The problem at this site is to cover an exposed strand edge and the hydrophobic side chains around it while accommodating the many charged residues nearby, most of them acidic. The target is a phosphohistidine phosphatase from Bacteroidota, possibly a single domain of it, and the binder is a 92-residue minibinder. All structures are computed, and every effect reported comes from a model's assessment of the interface, not from measurement.

Target sequence: MPNLFIMRHGEAANHYEDFNRPLTIKGSIDVGRIGEELLQFDLNKTLIISSTSVRTRETTSILLEKLQAYEITVFFEDKGYLATAEVWFKYLEGINVKEFNTCIIVGHNPGISQLVKNITGETIYMTPATCVKVNLLINEWNEIFAGVGNVNQVCTP

Starting binder: MSAMDRLVDDLYALVRRYLTSDDLDALAAEAREKAEEAGFDPDSVRVYRPGGDSGIAPLSSDEGTRRFVFRMRRGKDSLPLEFNLDLAPDRN

A model of the two together, with the target as the first chain:
């Protein structure tokens, strides 16, 4: 049964170009705290799918430092930048469950909050660095569609 | 910033310079230096372009032309870390 974590990047500073907005110091600290909380789970063979913006790359990098005891594969995907829930569904549908039983999405609102709502039917207010663990009621990633999961845990910094 | 942040930034800078090059050996040599600076074993670094049998189905119509894969580990007994970088032509 696949495990899904949906995470919003940490708090980001202002910048003239949105793509290049970095994390604030607080954002970096918050992401580190979430990474520590994730250690309670078995994350071997975890796939991280992150957009390519500075704030999501920095969020992912902090997670990787905390999760270094695990075998992690990271995809930095340009189409994930400000992506809609439909884009994230397409990525999730393509995962081979034999290679990755766990996926962590690192993305942006409103698309990731809409993704949580589509999968679970619950509206979760996702502040920066919030990570939602979703229990999926499926056996293969290609079975993912609206209403196939429930919120298991909401990790906030 | 952290050593991992610097590594990711360095890998993006490298792949941007090699986007139109087929000299993966030169890219690997530079990546080994950056990996070592970040605490990874430089001899473990592997660089390649994906063949389309990755763990996910990417949505880009230009699959494989703008993607680089870096695989490395911190030590011989460490688990591997793999980065799959997708570059948009106008952003990175």
């Amino acid at each position: 049964m696949p495990n899904l974590f949906i995470m919003r990047h940490g708090e980001a500073a202002n910048h003239y170009e949105d793509f290049n907005r970095p994390l604030t110091i607080k954002g970096s600290i918050d992401v580190g705290r979430i990474g520590e909380e994730l250690l309670q789970f078995d994350l071997n063979k975890t796939l991280i799918i992150s957009s390519t913006s500075v704030r999501t790359r920095e969020t992912t990098s902090i997670l990787l430092e905390k999760l270094q005891a695990y075998e992690i594969t990271v995809f930095f995907e340009d189409k994930g930048y400000l992506a809609t829930a439909e884009v994230w569904f397409k990525y999730l549908e393509g995962i081979n469950v034999k290679e990755f039983n766990t996926c962590i999405i690192v993305g942006h609102n409103p698309g990731i909050s809409q993704l949580v709502k589509n999968i679970t039917g619950e509206t979760i207010y996702m502040t920066p660095a919030t990570c939602v663990k979703v229990n999926l009621l499926i056996n293969e990633w290609n079975e993912i569609f609206a209403g196939v999961g429930n919120v298991n845990q909401v990790c906030t910094p | 910033m952290s050593a991992m942040d610097r590594l990711v930034d360095d890998l993006y800078a490298l792949v941007r310079r090699y986007l139109t090059s087929d000299d993966l050996d030169a890219l690997a040599a530079e990546a080994r230096e950056k990996a070592e600076e970040a605490g990874f074993d430089p001899d473990s670094v592997r660089v390649y372009r994906p063949g389309g049998d990755s763990g996910i189905a990417p949505l880009s119509s230009d699959e494989g032309t703008r993607r680089f894969v870096f695989r490395m580990r911190r030590g011989k007994d460490s688990l591997p870390l793999e980065f799959n970088l997708d570059l948009a032509p106008d952003r990175n």

In the starting model, the binder's third strand pairs with the target strand from Ile72 to Phe76. Its first helix lies against the target helix spanning Arg57 to Glu65, and a loop reaches the target's Phe75 and Tyr91. Each variant changes the binder and is compared with the reference, the best design so far.

Following Arg91Trp, the complex shows greatly impaired predicted binding. The binder's loop arginine packs on the target's Phe19 and forms a salt bridge with its Asp78, whereas tryptophan finds no steady partner. A distant salt bridge to target Glu71 also disappears. In this pose, the bulky ring seems to give up useful contacts without replacing them.

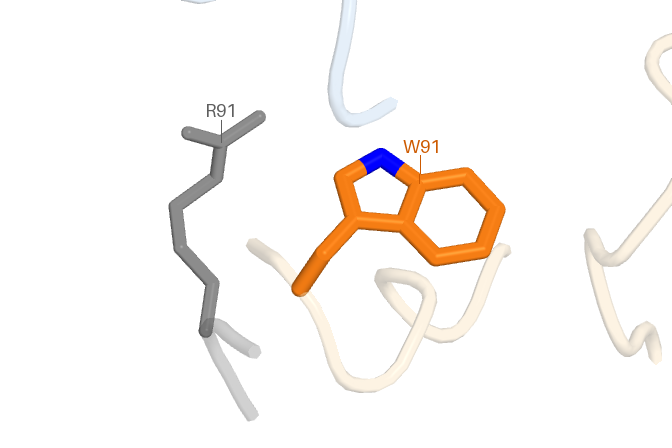
Arg91Trp, with the old binder overlaid on the new pose, the old side chain gray and the new one orange; target residues, blue in the close-ups, are too distant to appear here. Here and below, any dashes link polar atoms that lie close in one sampled model; the discussion ignores those that don't recur across predictions.

In this model, Leu79Arg with Asn84Lys appears to leave the binder worse at binding the target. Both third-strand positions keep their contacts, with the arginine adding a hydrogen bond to the backbone of target Ala69 and the lysine reaching target Thr73. Binder residues 86 and 88 lose contacts with target Asp78, which may contribute, but neither change can be blamed alone.

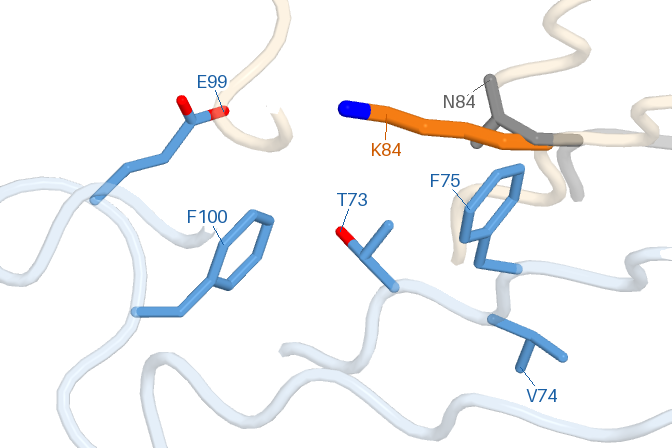
Asn84Lys beside target Thr73, Val74, Phe75, Glu99 and Phe100.

If the binder is edited by Met4Leu, it is expected to bind less strongly. Leucine in the first helix touches the same target residues, Ser61, Leu64 and Glu65, although a backbone hydrogen bond to Glu65 is lost. The shorter, branched side chain may fit this surface less well than flexible methionine.

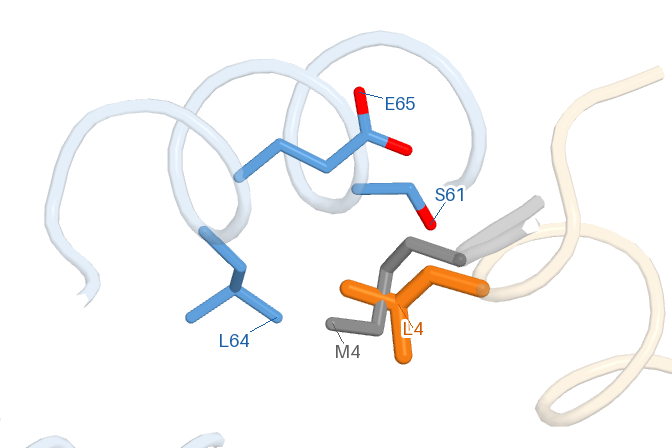
Met4Leu beside target Ser61, Leu64 and Glu65.

Owing to Gly55Pro, the modelled complex strengthens. The loop glycine's backbone hydrogen bond to target Asn96 gives way to proline packing on target Phe75, and the binder's Arg91 gains packing on target Asp78 and Tyr81. Proline plausibly stiffens the loop while offering the aromatic ring a nonpolar surface. This variant becomes the reference.

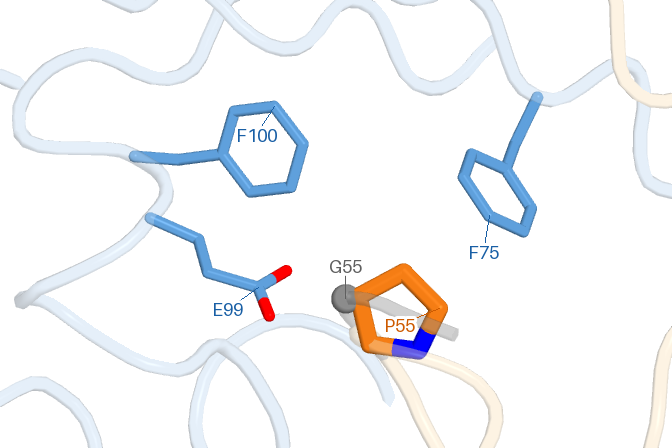
Gly55Pro beside target Phe75, Glu99 and Phe100.

With Asp5Glu introduced, predicted affinity holds about steady. The longer side chain in the first helix reaches target Ser61 but still places a negative charge near target Glu58, so any repulsion presumably remains. The reference keeps aspartate.

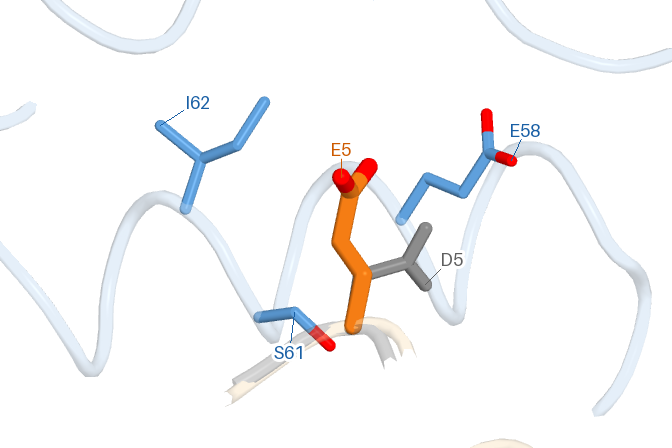
Asp5Glu beside target Glu58, Ser61 and Ile62.

Following Met4Arg and Glu82Trp, the complex shows essentially unchanged predicted binding. Arginine keeps the packing on target Leu64 and forms a salt bridge with Glu65, but leaves Ser61. Tryptophan packs on target Phe75, and its backbone pairs with target Val74 and Phe76 instead of Ile72 and Val74. Gains and losses may cancel, and neither change is kept.

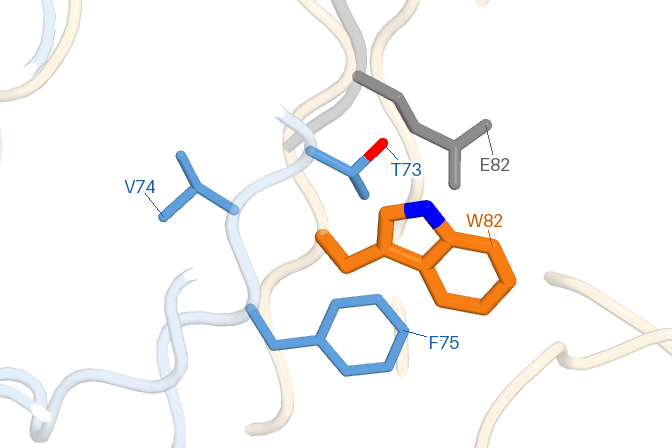
Glu82Trp beside target Thr73, Val74 and Phe75, with the old binder overlaid on the new pose.

In this model, Asp5Val appears to leave the binder better at binding the target. Valine packs on target Ser61 and removes the negative charge beside target Glu58. Since glutamate also reaches Ser61 without benefit, losing the charge is the likelier explanation. The reference now carries Pro55 and Val5.

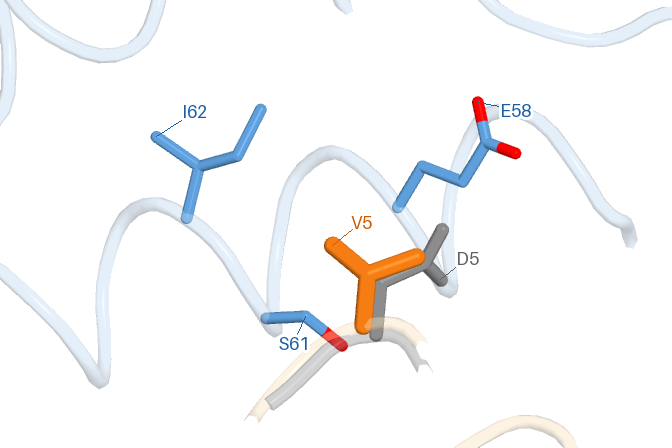
Asp5Val beside target Glu58, Ser61 and Ile62.

If the binder is edited by Glu82Phe, it should bind about as strongly, according to the model. The ring packs on target Thr73 and Phe75, and the backbone pairing again moves to target Val74 and Phe76. Meanwhile the binder's Arg67 loses its packing on Phe75, and packing on target Gln68 and Tyr70 is lost too. The ring seems only to trade contacts and is not kept.

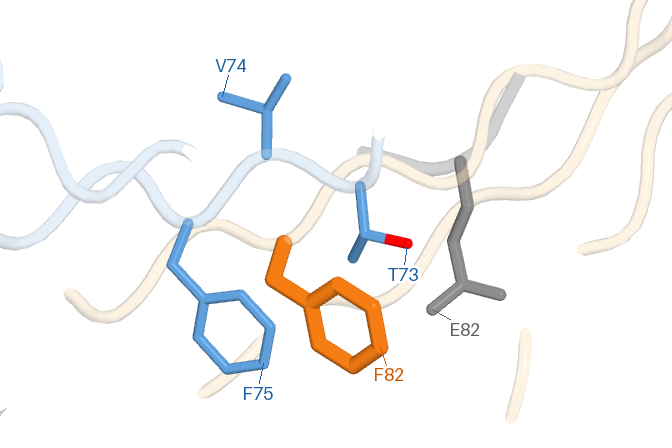
Glu82Phe beside target Thr73, Val74 and Phe75, with the old binder overlaid on the new pose.

Owing to Met4Glu, the modelled complex weakens sharply. Glutamate gains a backbone hydrogen bond to target Ser61, but gives up target Leu64 and sets its charge beside target Glu65. The binder's strand also loses its pairing with target Ile72. Repulsion and lost hydrophobic packing are the likely causes, consistent with arginine being tolerated here in a paired change.

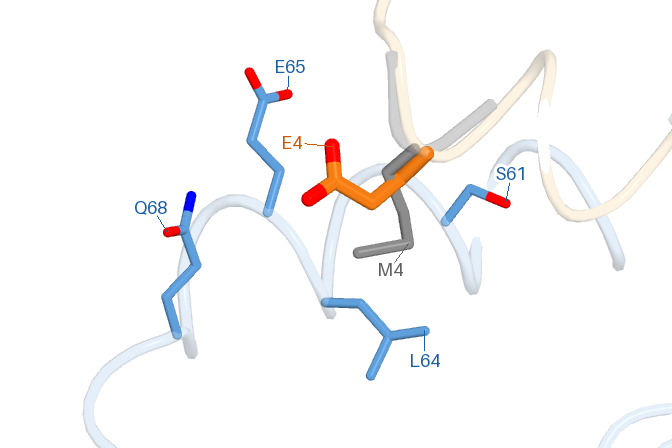
Met4Glu beside target Ser61, Leu64, Glu65 and Gln68.

With Pro80Lys and Pro89Ala introduced, predicted affinity rises. The pose shifts: position 80 leaves target Glu71, packs on Thr73 and forms a backbone hydrogen bond with Val74. The binder's Pro55 now also reaches target Leu47, Thr73 and Phe100, while its Ala89, in a loop, only grazes target Asp78. Unlike proline, lysine has a backbone NH to donate, which may favor the new strand alignment, but no variant separates the two changes. Both enter the reference.

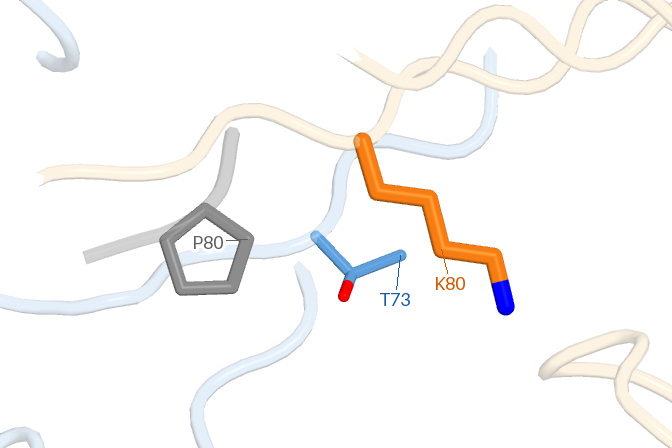
Pro80Lys beside target Thr73, with the old binder overlaid on the new pose.

Following Val8Glu and Phe83Tyr, the complex shows much the same predicted binding. Glutamate in the first helix keeps valine's packing on target Arg57 and Phe76 and adds a salt bridge to Arg57. Tyrosine in the strand packs on Phe76 as phenylalanine does. The bridge may only repay the cost of partly burying a charge, and the reference stands.

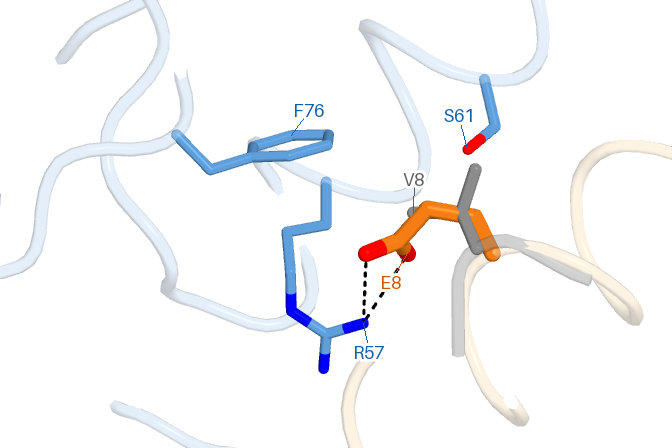
Val8Glu beside target Arg57, Ser61 and Phe76.

In this model, Asp77Lys appears to leave the binder no better or worse at binding the target. The aspartate, in the third strand, only brushes target Gln68, while lysine hydrogen-bonds to the backbone of target Ala69 and packs on Glu71. The binder's loop loses its hold on target Gly94, perhaps offsetting this. The change is not kept.

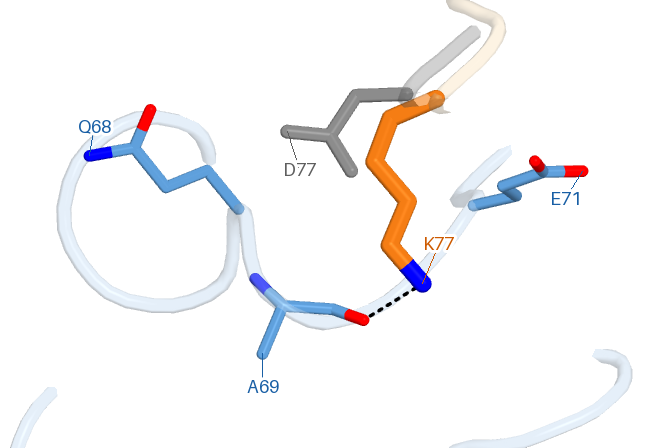
Asp77Lys beside target Gln68, Ala69 and Glu71.

If the binder is edited by Leu85Glu and Arg91Ser, it is expected to bind about as strongly. Strand position 85 still packs on target Asp78, now with a like charge, and serine loses the arginine's contact with target Phe19. The contacts do not explain the absence of a penalty, though Arg91 has no salt bridge to lose in this reference. Neither change is kept.

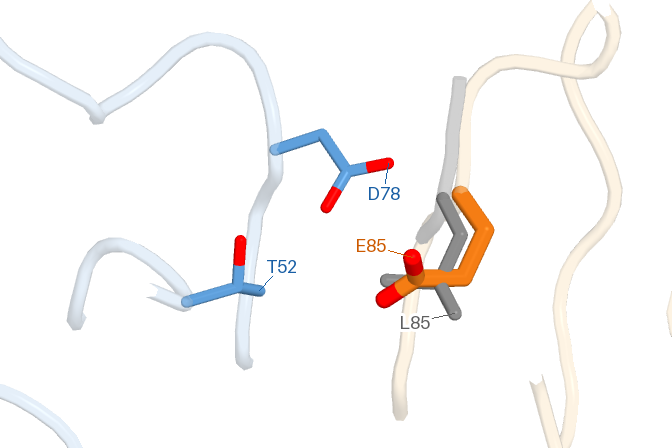
Leu85Glu beside target Thr52 and Asp78.

After Arg91Phe, the modelled complex stays about as stable as before. Phenylalanine keeps the contact with target Phe19 and adds Asp78 and Tyr81, to no evident benefit. Together with the serine variant, this suggests that position 91 matters less here than in the starting pose. Arginine stays.

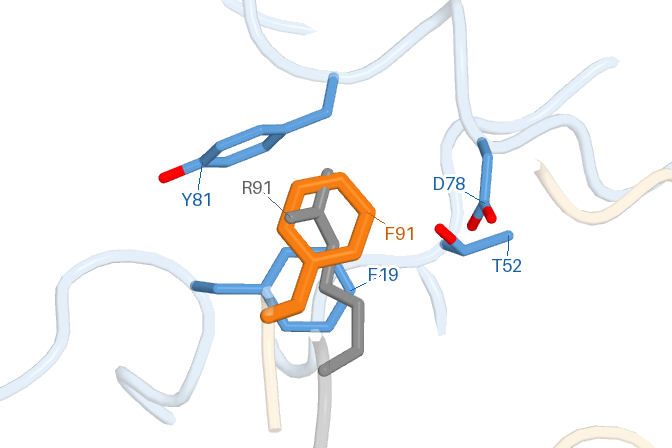
Arg91Phe beside target Phe19, Thr52, Asp78 and Tyr81.

With Glu63Pro introduced, predicted affinity is about level. The loop glutamate makes only a glancing contact with target Lys79, and proline has no steady partner. The binder's neighboring Asp62 forms a salt bridge with Lys79, while some packing on target Thr73 and Phe75 is lost. The position seems peripheral, and the reference is retained.

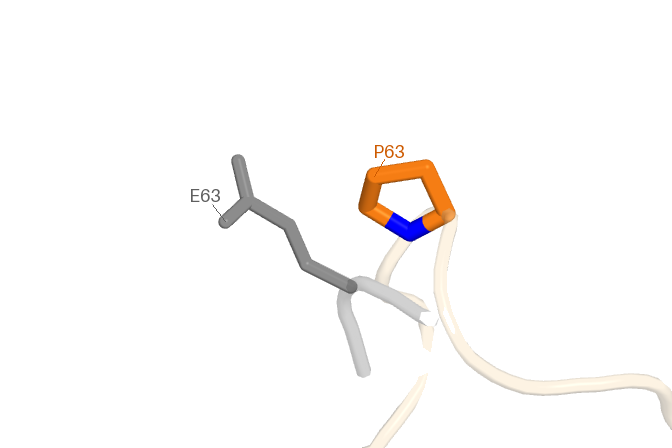
Glu63Pro, with no target residue near enough to be drawn.

The best design carries Asp5Val, Gly55Pro, Pro80Lys and Pro89Ala. It is predicted to bind far better than the starting binder, and the model is confident in its interface.

Final binder: MSAMVRLVDDLYALVRRYLTSDDLDALAAEAREKAEEAGFDPDSVRVYRPGGDSPIAPLSSDEGTRRFVFRMRRGKDSLKLEFNLDLAADRN

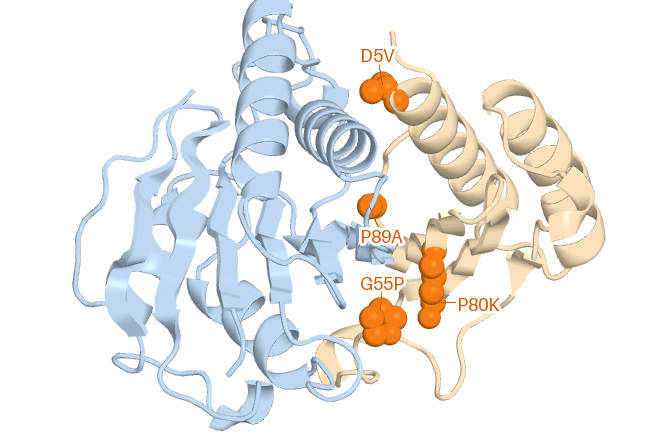
The whole final complex, with the target pale blue, the binder pale orange and the side chains that differ from the start as orange spheres.

The predictions favor a binder whose positions 80, 82 and 84 pair through the backbone with the target's Val74, Phe76 and Asp78. The favored design has no proline at 80, a change made together with Pro89Ala, and aromatic side chains at 82 bring no net gain where tried. Nonpolar loop residues cover the adjoining patch: the binder's Pro55 and Ile56 sit on target Leu47 and Phe75, with Ile56 and Leu59 reaching target Tyr91.

On the first helix, the predictions favor long, flexible methionine at 4 against target Leu64 and uncharged valine at 5 beside target Glu58. The binder's Val8 and Phe83 cover target Phe76, while its Asp9 and Arg16 form salt bridges with target Arg57 and Asp78. The things to avoid are acidic side chains at 4 and 5, leucine at 4, the Arg79 and Lys84 combination, and tryptophan at 91, at least in the starting pose. Added contacts at binder positions 8, 77 and 91 bring no predicted gain.